# Reading a binder interface, one mutation at a time

The surface in question is a patch where nonpolar side chains on the target's helices sit beside a strand edge and several loops, with acidic residues scattered around the rim. A binder here has to fill greasy space and answer negative charge at once. The target is a probable nicotinate-nucleotide adenylyltransferase from Bacillota, an enzyme of NAD synthesis, and the sequence shown may be only one domain of it. The binder is an 86-residue helical miniprotein.

Every structure and every verdict on binding below was computed; nothing was tested in a laboratory.

Target sequence: MKLGILGATFDPVHKAHLQMAKYALDYCEYVLLTPCTKPPHKDHDSITEDSTRYMLLCLALDGYERLIASDIELKRETTTYTIDTLRQVKEEYPAFDEIVYIIGADTLFQLTTWKEHEEVFKLCSFLVFEREGFTRKQIHERIDILKKDYNANIIFDIRSVSEISSSVIRKAIVEGDDSIEWMLDKRVYRYIKENGIYK

Starting binder sequence: MSKKMSKKEKKKKKLKDRINSLKNALDVLEDLKNKPIRFIEKYKDDEEMRNHPIYKNKVRQAKRLDEMIKDTEKELKKVEKELKKV

Here is the predicted structure of the unmutated complex.
Amino acid sequence: MKLGILGATFDPVHKAHLQMAKYALDYCEYVLLTPCTKPPHKDHDSITEDSTRYMLLCLALDGYERLIASDIELKRETTTYTIDTLRQVKEEYPAFDEIVYIIGADTLFQLTTWKEHEEVFKLCSFLVFEREGFTRKQIHERIDILKKDYNANIIFDIRSVSEISSSVIRKAIVEGDDSIEWMLDKRVYRYIKENGIYK
Amino acid sequence: MSKKMSKKEKKKKKLKDRINSLKNALDVLEDLKNKPIRFIEKYKDDEEMRNHPIYKNKVRQAKRLDEMIKDTEKELKKVEKELKKV
Repeated sequence: MKLGILGATFDPVHKAHLQMAKYALDYCEYVLLTPCTKPPHKDHDSITEDSTRYMLLCLALDGYERLIASDIELKRETTTYTIDTLRQVKEEYPAFDEIVYIIGADTLFQLTTWKEHEEVFKLCSFLVFEREGFTRKQIHERIDILKKDYNANIIFDIRSVSEISSSVIRKAIVEGDDSIEWMLDKRVYRYIKENGIYK
Repeated sequence: MSKKMSKKEKKKKKLKDRINSLKNALDVLEDLKNKPIRFIEKYKDDEEMRNHPIYKNKVRQAKRLDEMIKDTEKELKKVEKELKKV
């Protein structure tokens, strides 16, 4: 069995995250969505910023039985490295013999900056989605280099993913701009609006 | 508010807004917890499902959501006590 991992801040989770996770189900039986720890940004809230991101992720994934909100990276008190997540997932999910790490094309060009990246290439394959700023030719050429230099296993899925950014969403919310509603699960958007999240 | 509030009135409003936010969070957390709980109860006697990664994850989710509820309830009580002092 193959297990997908989609790591992001999910600050907040948005429809591009959901699209990538859903498309990844063509390659994996299940996908873990793993919010990373984020430095505290705001005053005291009953739910920490990590807990709020996890809760909103649970809301967005409700009804998708093969997409799983996982707090595996939220239990760490220090910087989360992908290599640590991969080792923990292999230990906790021994029924899965393959891990597929899901990334956008921008991350594909940053993989060799990751802690222990040579070991990361041995522990998982990558599923790559096209993102603005990178042509398919650039993506294929980068994949060829990583395969040659590291024996990386990389799959490029050419299906379109919406160009949505959490930072654009957060800025819009601060400015009272409701035009970004379509970018979010409606339960997530409603909770953010009703509770003044990101204001 | 059309009229500028005193420092004490601003503190009361902030605490009341905090209480409302905490209550809303509890409502969402309770609803989110019910679904993994029902899944666990439905399959608790199914040996194949109990060993399945999805079942194990539902147990993990239920535990985390329960911890978040307890933390939120504790904070709510704290903020309610603080409001009474103002």

Two binder helices did most of the work in the starting model. On helix 1, Leu22, Val28, Leu29 and Leu32 lay against the target's Ser46, Met55, Cys58, Leu59 and Tyr191, while Lys35 paired with the target's Asp62. On helix 3, Pro53, Ile54 and Asn57 met the target's Tyr30, Ile68 and Phe96, and Arg60 and Arg64 faced its acidic Asp71 and Glu92. Each variant below changed the working design, meaning the best one so far.

## 1. Arg60→Ala/Arg64→Glu

Both mutations fell on binder helix 3. Arg60 formed salt bridges with the target's Asp71 and Glu92, though it also sat near the positive Lys75. Arg64 bridged to Asp71 and lay against Tyr54 and Leu74.

The pair was predicted to impair binding severely, and the working design stood. The model no longer placed the binder with confidence, so no new contacts can be read. Losing two positive charges opposite acidic residues, and adding a negative one, probably hurt, but the pair cannot show which mutation mattered more.

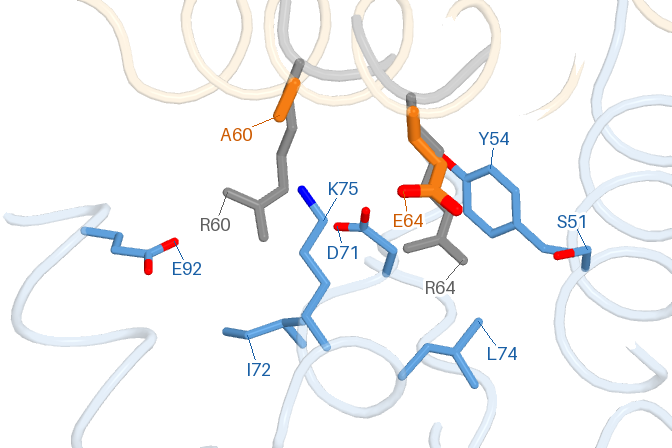
Close-up of Arg60→Ala/Arg64→Glu, old side chains gray, new ones orange, and target residues including Tyr54, Asp71, Leu74 and Glu92 blue. Each close-up shows one of several predicted models, with close polar atoms joined by dashes; the description keeps to bonds found in a majority of the models.

## 2. Arg64→Lys

This variant changed Arg64 alone, the residue that bridged to the target's Asp71 and rested on Tyr54 and Leu74. Lysine keeps the positive charge.

Predicted binding was reduced, and Arg64 was kept. Again the binder had no reliable placement. Charge alone seems not to be enough here; arginine's broader, flatter charged group may suit a site that mixes an acid with nonpolar surface.

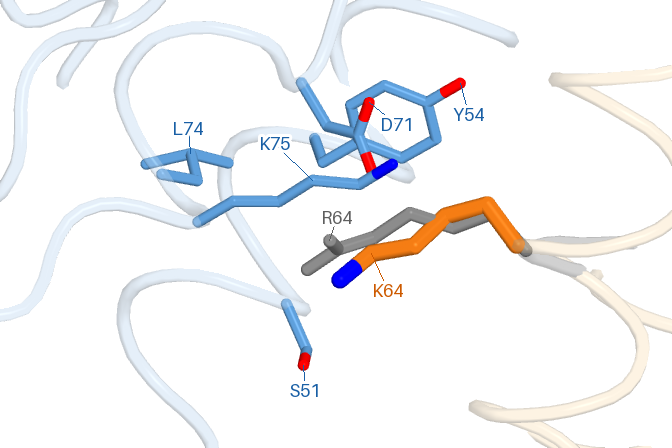
Close-up of Arg64→Lys with the target's Tyr54, Asp71, Leu74 and Lys75.

## 3. Gln61→Arg

Gln61, also on helix 3, used its side chain to hydrogen-bond to the backbone of the target's Ala69. The mutation put a longer, charged side chain there.

The modelled interface deteriorated, and glutamine stayed. No dependable pose came back to show where the arginine went. A likely reason is that the added bulk and charge were poorly accommodated beside Ala69.

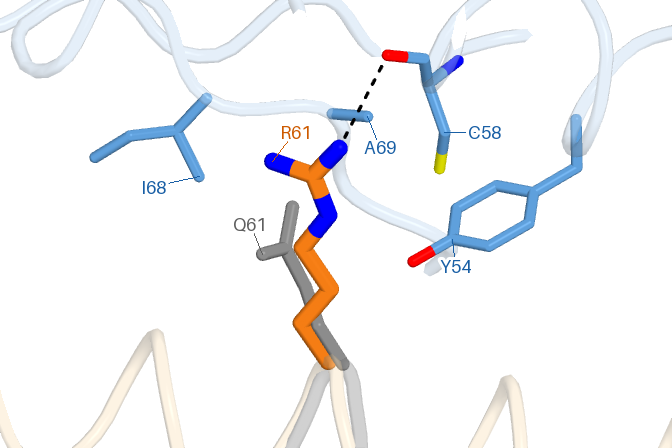
Close-up of Gln61→Arg with the target's Tyr54, Cys58, Ile68 and Ala69.

## 4. Lys35→Tyr

On helix 1, Lys35 lay along the target's Asp62 and formed a salt bridge with it. Tyrosine is neutral but can still hydrogen-bond.

This mutation was predicted to impair binding, so Lys35 remained. The model gave no trustworthy view of the new contacts. The loss of a positive charge opposite Asp62 is the simplest explanation.

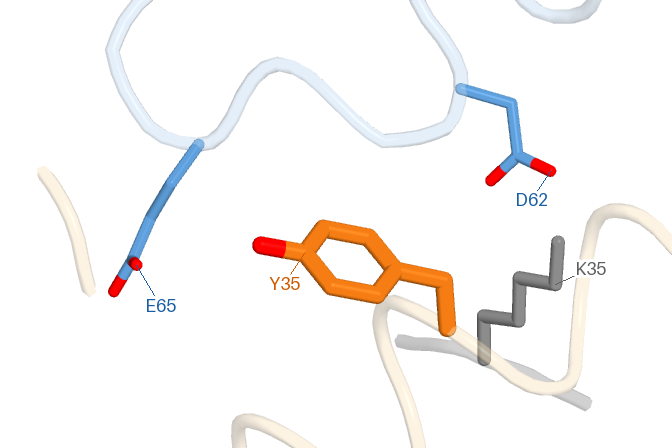
Close-up of Lys35→Tyr with the target's Asp62 and Glu65.

## 5. Leu22→Phe

Leu22 sat on helix 1 against the target's Ser46. Phenylalanine is also nonpolar, but larger and aromatic.

Predicted binding improved, and Phe22 was carried forward. The new ring touched both Ser46 and Ile47, while the binder's Leu32 picked up contact with the target's Met55. The bigger side chain probably covered more of the nonpolar surface at Ile47.

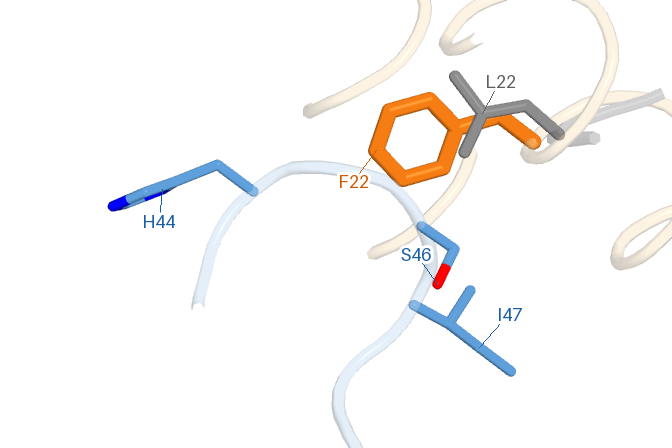
Close-up of Leu22→Phe with the target's His44, Ser46 and Ile47.

## 6. Leu32→Phe

Leu32, on helix 1, now touched three target residues: Met55, Cys58 and Leu59. This variant gave it the same leucine-to-phenylalanine swap as the one at position 22.

Here the change was predicted to impair binding badly, and Leu32 was retained. The binder's placement became uncertain, leaving no new contacts to describe. The space around Leu32 may simply be too tight for a ring.

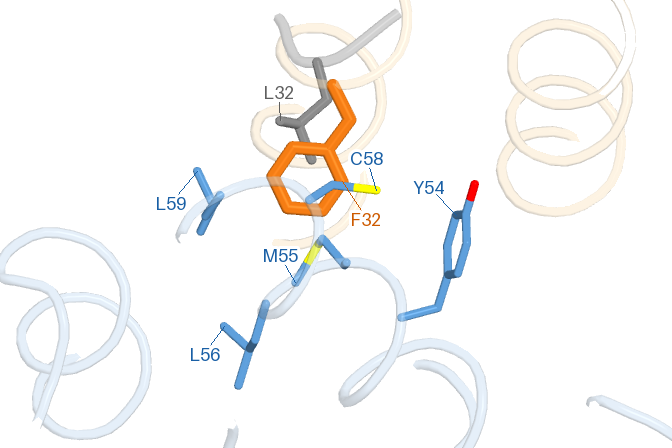
Close-up of Leu32→Phe, the variant laid onto the earlier design's pose, with the target's Met55, Cys58 and Leu59 among the residues drawn.

## 7. Val28→Ala/Leu32→Phe

The same phenylalanine was tried with a smaller neighbor one helical turn away. Val28 touched the target's Met55, Leu59 and Tyr191; Leu32 touched Met55, Cys58 and Leu59.

The modelled interface deteriorated sharply, and neither mutation was kept. Once more there was no confident placement. Trimming valine evidently did not rescue Phe32 in the prediction, but because Phe32 alone had already done great harm, the effect of Ala28 remains unknown.

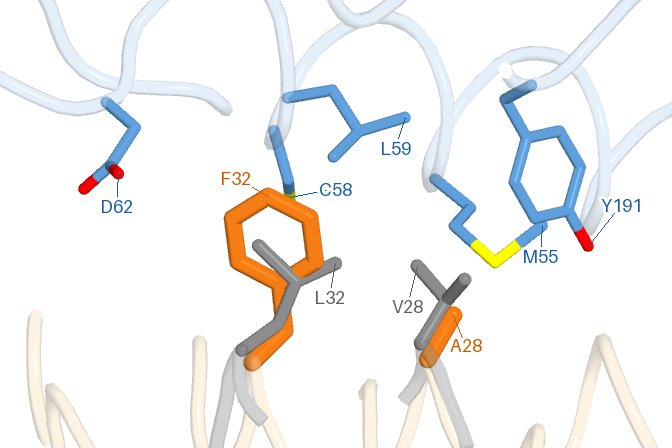
Close-up of Val28→Ala/Leu32→Phe with the target's Met55, Cys58, Leu59, Asp62 and Tyr191.

## 8. Asn57→Gln

Asn57, on helix 3, rested on the target's Ile68. Glutamine carries the same amide group on a side chain one carbon longer.

The variant was predicted to improve binding and became the working design. Gln57 kept its contact with Ile68 and added hydrogen bonds to the backbone of the target's Ala69 and to Tyr93. The binder's Pro53 also gained contact with Ala95. The extra reach probably let the amide find these polar partners.

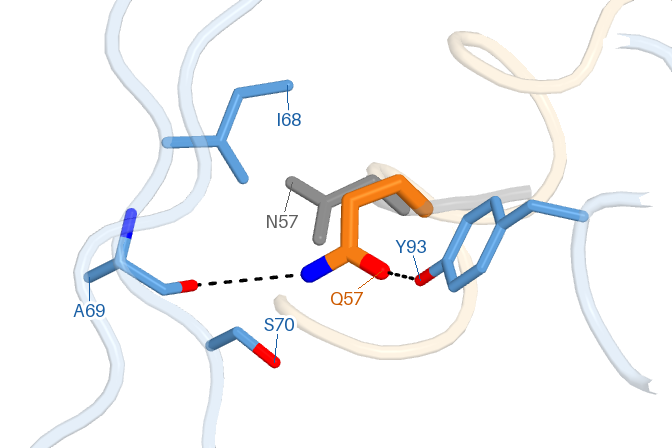
Close-up of Asn57→Gln with the target's Ile68, Ala69, Ser70 and Tyr93.

## 9. Leu29→Ala

Leu29, on helix 1, pressed against the target's Met55. Alanine is nonpolar too, but much smaller.

Predicted binding was greatly reduced, and the leucine stayed. Ala29 made only slight contact with Met55. Elsewhere on the binder, Phe22 lost Ser46, Ala25 lost Ile47, and Met68 exchanged Tyr54 for Met55. The missing nonpolar bulk likely left Met55 poorly covered.

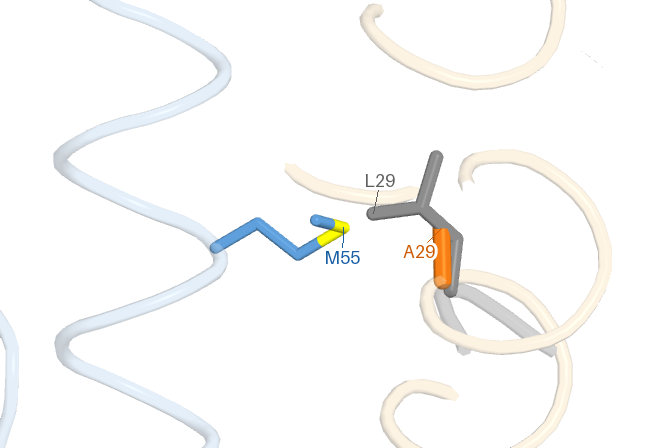
Close-up of Leu29→Ala with the target's Met55.

## 10. Pro53→Asn

Pro53 stood at the start of helix 3, touching the target's Ala95 and Phe96. Asparagine brought a polar amide to this spot.

The mutation was predicted to impair binding strongly, and Pro53 was kept. Asn53 touched Tyr93 instead of Ala95 and Phe96, and the binder's neighboring His52 lost Tyr30. A polar side chain is probably a poor match for such a nonpolar, aromatic surface.

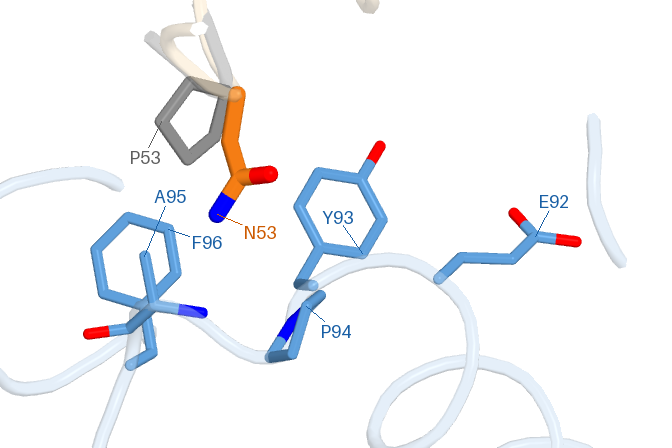
Close-up of Pro53→Asn with the target's Glu92, Tyr93, Pro94, Ala95 and Phe96.

## 11. Leu32→Met

Position 32 came up again, with Leu32 still against the target's Met55, Cys58 and Leu59. Methionine is nonpolar, with a longer, unbranched side chain.

The modelled interface deteriorated, though less than with phenylalanine, and leucine held its place. Met32 kept Cys58 and Leu59 but swapped Met55 for Asp62. The longer chain may have reached past the nonpolar surface that leucine covered.

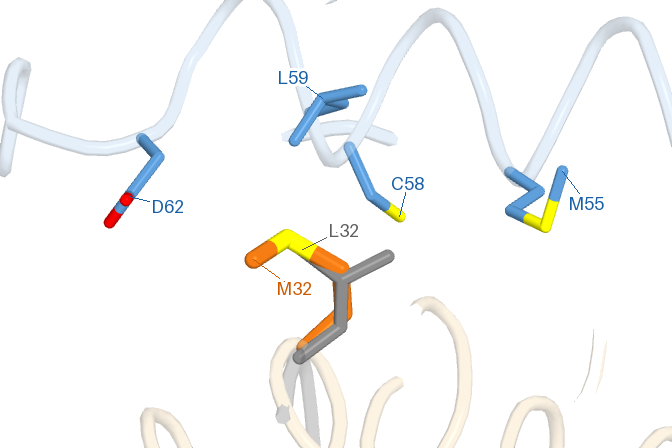
Close-up of Leu32→Met with the target's Met55, Cys58, Leu59 and Asp62.

## 12. Asp31→Tyr/Pro53→Trp

This variant paired two distant positions. Asp31, on helix 1, had no lasting contact with the target; Pro53, on helix 3, touched Ala95 and Phe96. Both received large aromatic side chains.

Predicted binding improved, and both mutations were carried forward. Tyr31 packed against the target's Asp62 and hydrogen-bonded to it. Trp53 spread over Tyr30, Ile68, Tyr93, Ala95 and Phe96. There were costs: the binder's Lys35, His52 and Ile54 lost contacts with Asp62, Tyr30 and Ile68 respectively. The added aromatic surface probably outweighed them, but the gain cannot be divided between the two mutations.

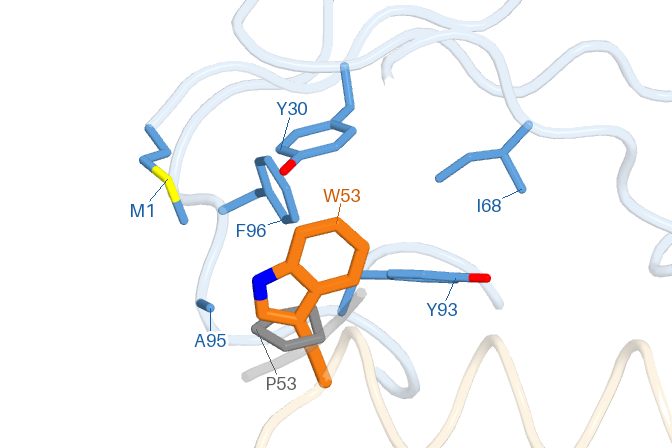
Close-up of Pro53→Trp with the target's Tyr30, Ile68, Tyr93, Ala95 and Phe96 among the residues drawn.

## 13. Glu75→Leu

Glu75, on helix 3, had no steady target contact in the working design. Leucine replaced its negative charge with a nonpolar side chain.

Predicted binding was essentially unchanged, so Glu75 stayed. Leu75 did reach the target's Asp45, Ser46 and Ile47, and the binder's Lys78 gained a salt bridge with Asp45. Arg18 exchanged packing on Asp45 for a hydrogen bond to its backbone, while Ala25 lost Ile47. The contacts alone do not explain why these gains counted for so little.

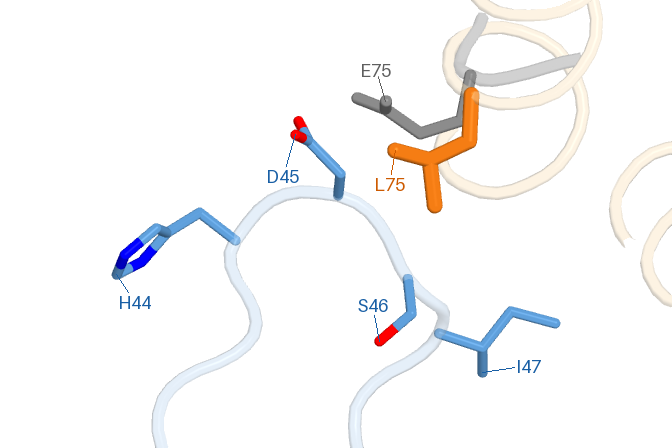
Close-up of Glu75→Leu with the target's His44, Asp45, Ser46 and Ile47.

## 14. Ser21→Trp

Ser21, on helix 1, only grazed the target's Asp45, Ser46, Tyr191 and Asn195. Tryptophan is far larger.

The result was level with the working design, and serine was kept. Trp21 packed against the target's Ile47, Asn195 and Ile197, but the binder's Ala25 lost Ile47. Perhaps the new side chain partly replaced existing coverage rather than adding to it.

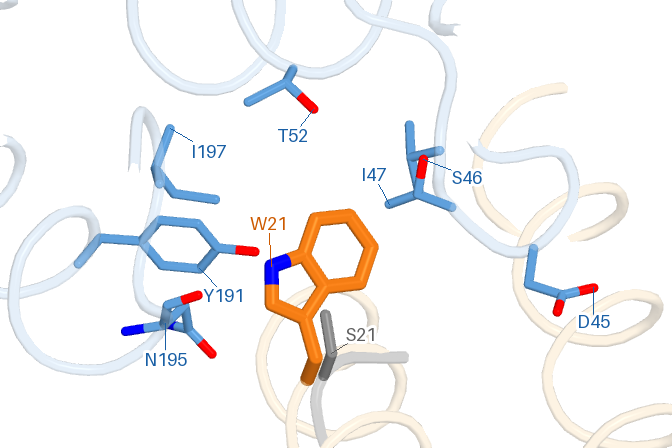
Close-up of Ser21→Trp with target residues including Ile47, Tyr191, Asn195 and Ile197.

## 15. Trp53→Phe

Position 53 was tested again, this time alone. Trp53 lay across the target's Tyr30, Ile68, Tyr93, Ala95 and Phe96; phenylalanine keeps the aromatic character in a smaller ring.

The mutation was predicted to improve binding, and Phe53 joined the working design. It gave up Ala95 but gained the target's Leu3 and Leu32, and the binder's Ile54 regained Ile68. The smaller ring probably fitted this nonpolar pocket better.

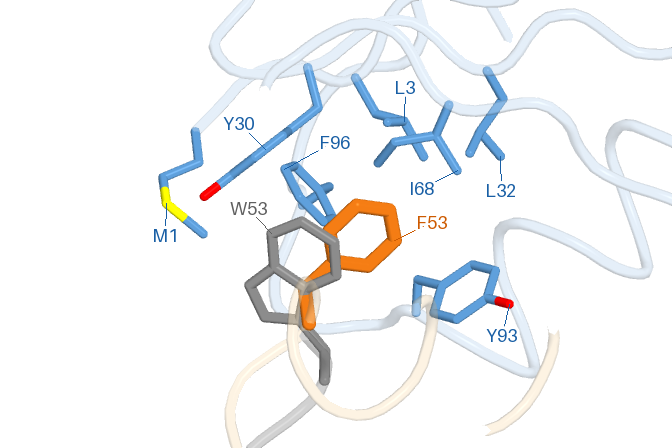
Close-up of Trp53→Phe with target residues including Leu3, Tyr30, Leu32, Ile68, Tyr93 and Phe96.

## 16. Gln61→Ile

Gln61 still hydrogen-bonded to the backbone of the target's Ala69. Isoleucine cannot do this with its side chain, but it offers nonpolar surface.

Predicted binding held steady, and glutamine was kept. Ile61 made only light contact with the target's Tyr54, Ile68 and Ala69. Its nonpolar surface may have offset the lost hydrogen bond.

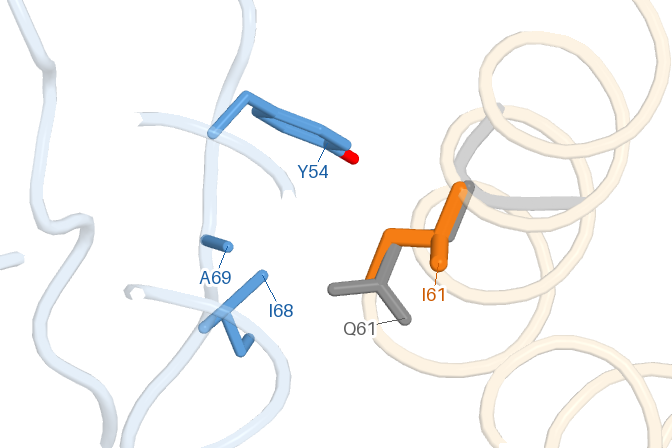
Close-up of Gln61→Ile with the target's Tyr54, Ile68 and Ala69.

## 17. Leu32→Trp

Leu32 continued to cover the target's Met55, Cys58 and Leu59. Tryptophan was the largest side chain tried there.

The modelled interface deteriorated severely, and Leu32 stayed. Trp32 touched Leu59 and Asp62 but lost Met55 and Cys58. The binder's Asn24 no longer packed on Asn195, and Tyr31 lost both its packing and its hydrogen bond with Asp62. So large a side chain probably displaced its surroundings.

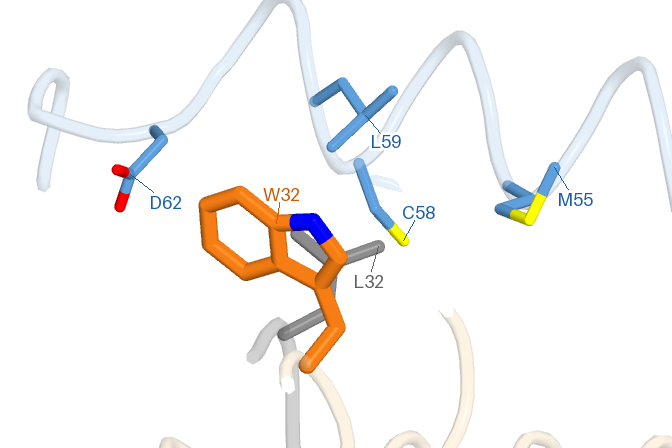
Close-up of Leu32→Trp with the target's Met55, Cys58, Leu59 and Asp62.

## 18. Ser2→Asp/Ala25→Phe

Ser2 lay in a loop with no steady contact with the target. Ala25, on helix 1, touched the target's Ile47.

Together the mutations left predicted binding about the same, and neither was adopted. Asp2 still had no steady contact. Phe25 reached Ile47, Ser51 and Met55, while the binder's Thr72 lost Ile47. That exchange may have limited any benefit, though the two mutations were not tested separately.

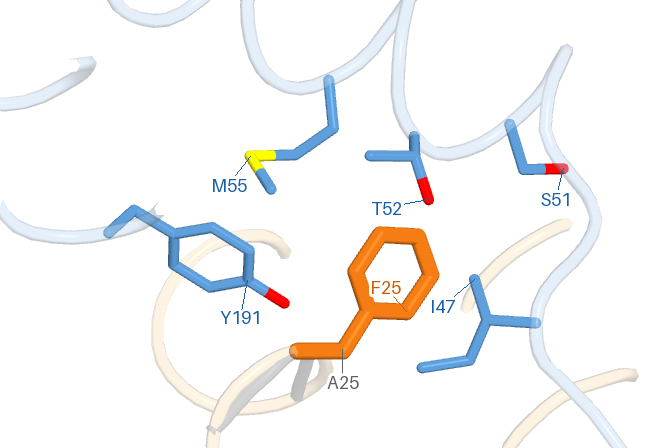
Close-up of Ala25→Phe with target residues including Ile47, Ser51, Met55 and Tyr191.

## The final design

The best design was the one reached with Trp53→Phe. Relative to the start it carried Leu22→Phe, Asp31→Tyr, Pro53→Phe and Asn57→Gln, and its predicted binding was far better.

Final binder sequence: MSKKMSKKEKKKKKLKDRINSFKNALDVLEYLKNKPIRFIEKYKDDEEMRNHFIYKQKVRQAKRLDEMIKDTEKELKKVEKELKKV

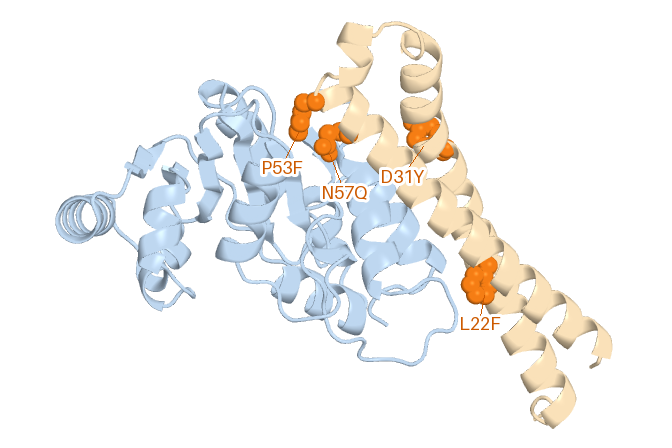
The whole final complex, target pale blue and binder pale orange, with the side chains that differ from the start as orange spheres.

## What this target wants from a binder

The predictions favor a nonpolar core on helix 1 whose side chains are closely matched in size. Leucine at 32 suits the target's Met55, Cys58 and Leu59; methionine, phenylalanine and tryptophan were all predicted to be worse. Leucine at 29 is needed to cover Met55, and alanine is too small. Phenylalanine at 22 is favored over leucine beside Ser46 and Ile47. Val28 touches the same core, but its own importance was never isolated.

On helix 3, position 53 favors a nonpolar aromatic side chain among the target's Tyr30, Ile68, Tyr93 and Phe96, with phenylalanine ahead of tryptophan and asparagine strongly disfavored. Position 57 favors glutamine, long enough to reach Tyr93.

Around the rim, arginine at 64 is preferred opposite Asp71, and even lysine was predicted to be weaker. Arg60 makes similar salt bridges, but was only tested together with Arg64. Near Asp62, replacing Lys35 with tyrosine was unfavorable in the starting design; Tyr31 later made contact there, though its share of the gain is unknown. Position 61 tolerates glutamine or isoleucine, but not arginine.

The predictions advise against oversized side chains at 32, lost bulk at 29, polar groups at 53 and lost positive charge opposite the target's acids. They also caution against counting contacts: larger nonpolar side chains at 21, 25 and 75 touched more of the target without any predicted gain, although the change at 25 came with another mutation.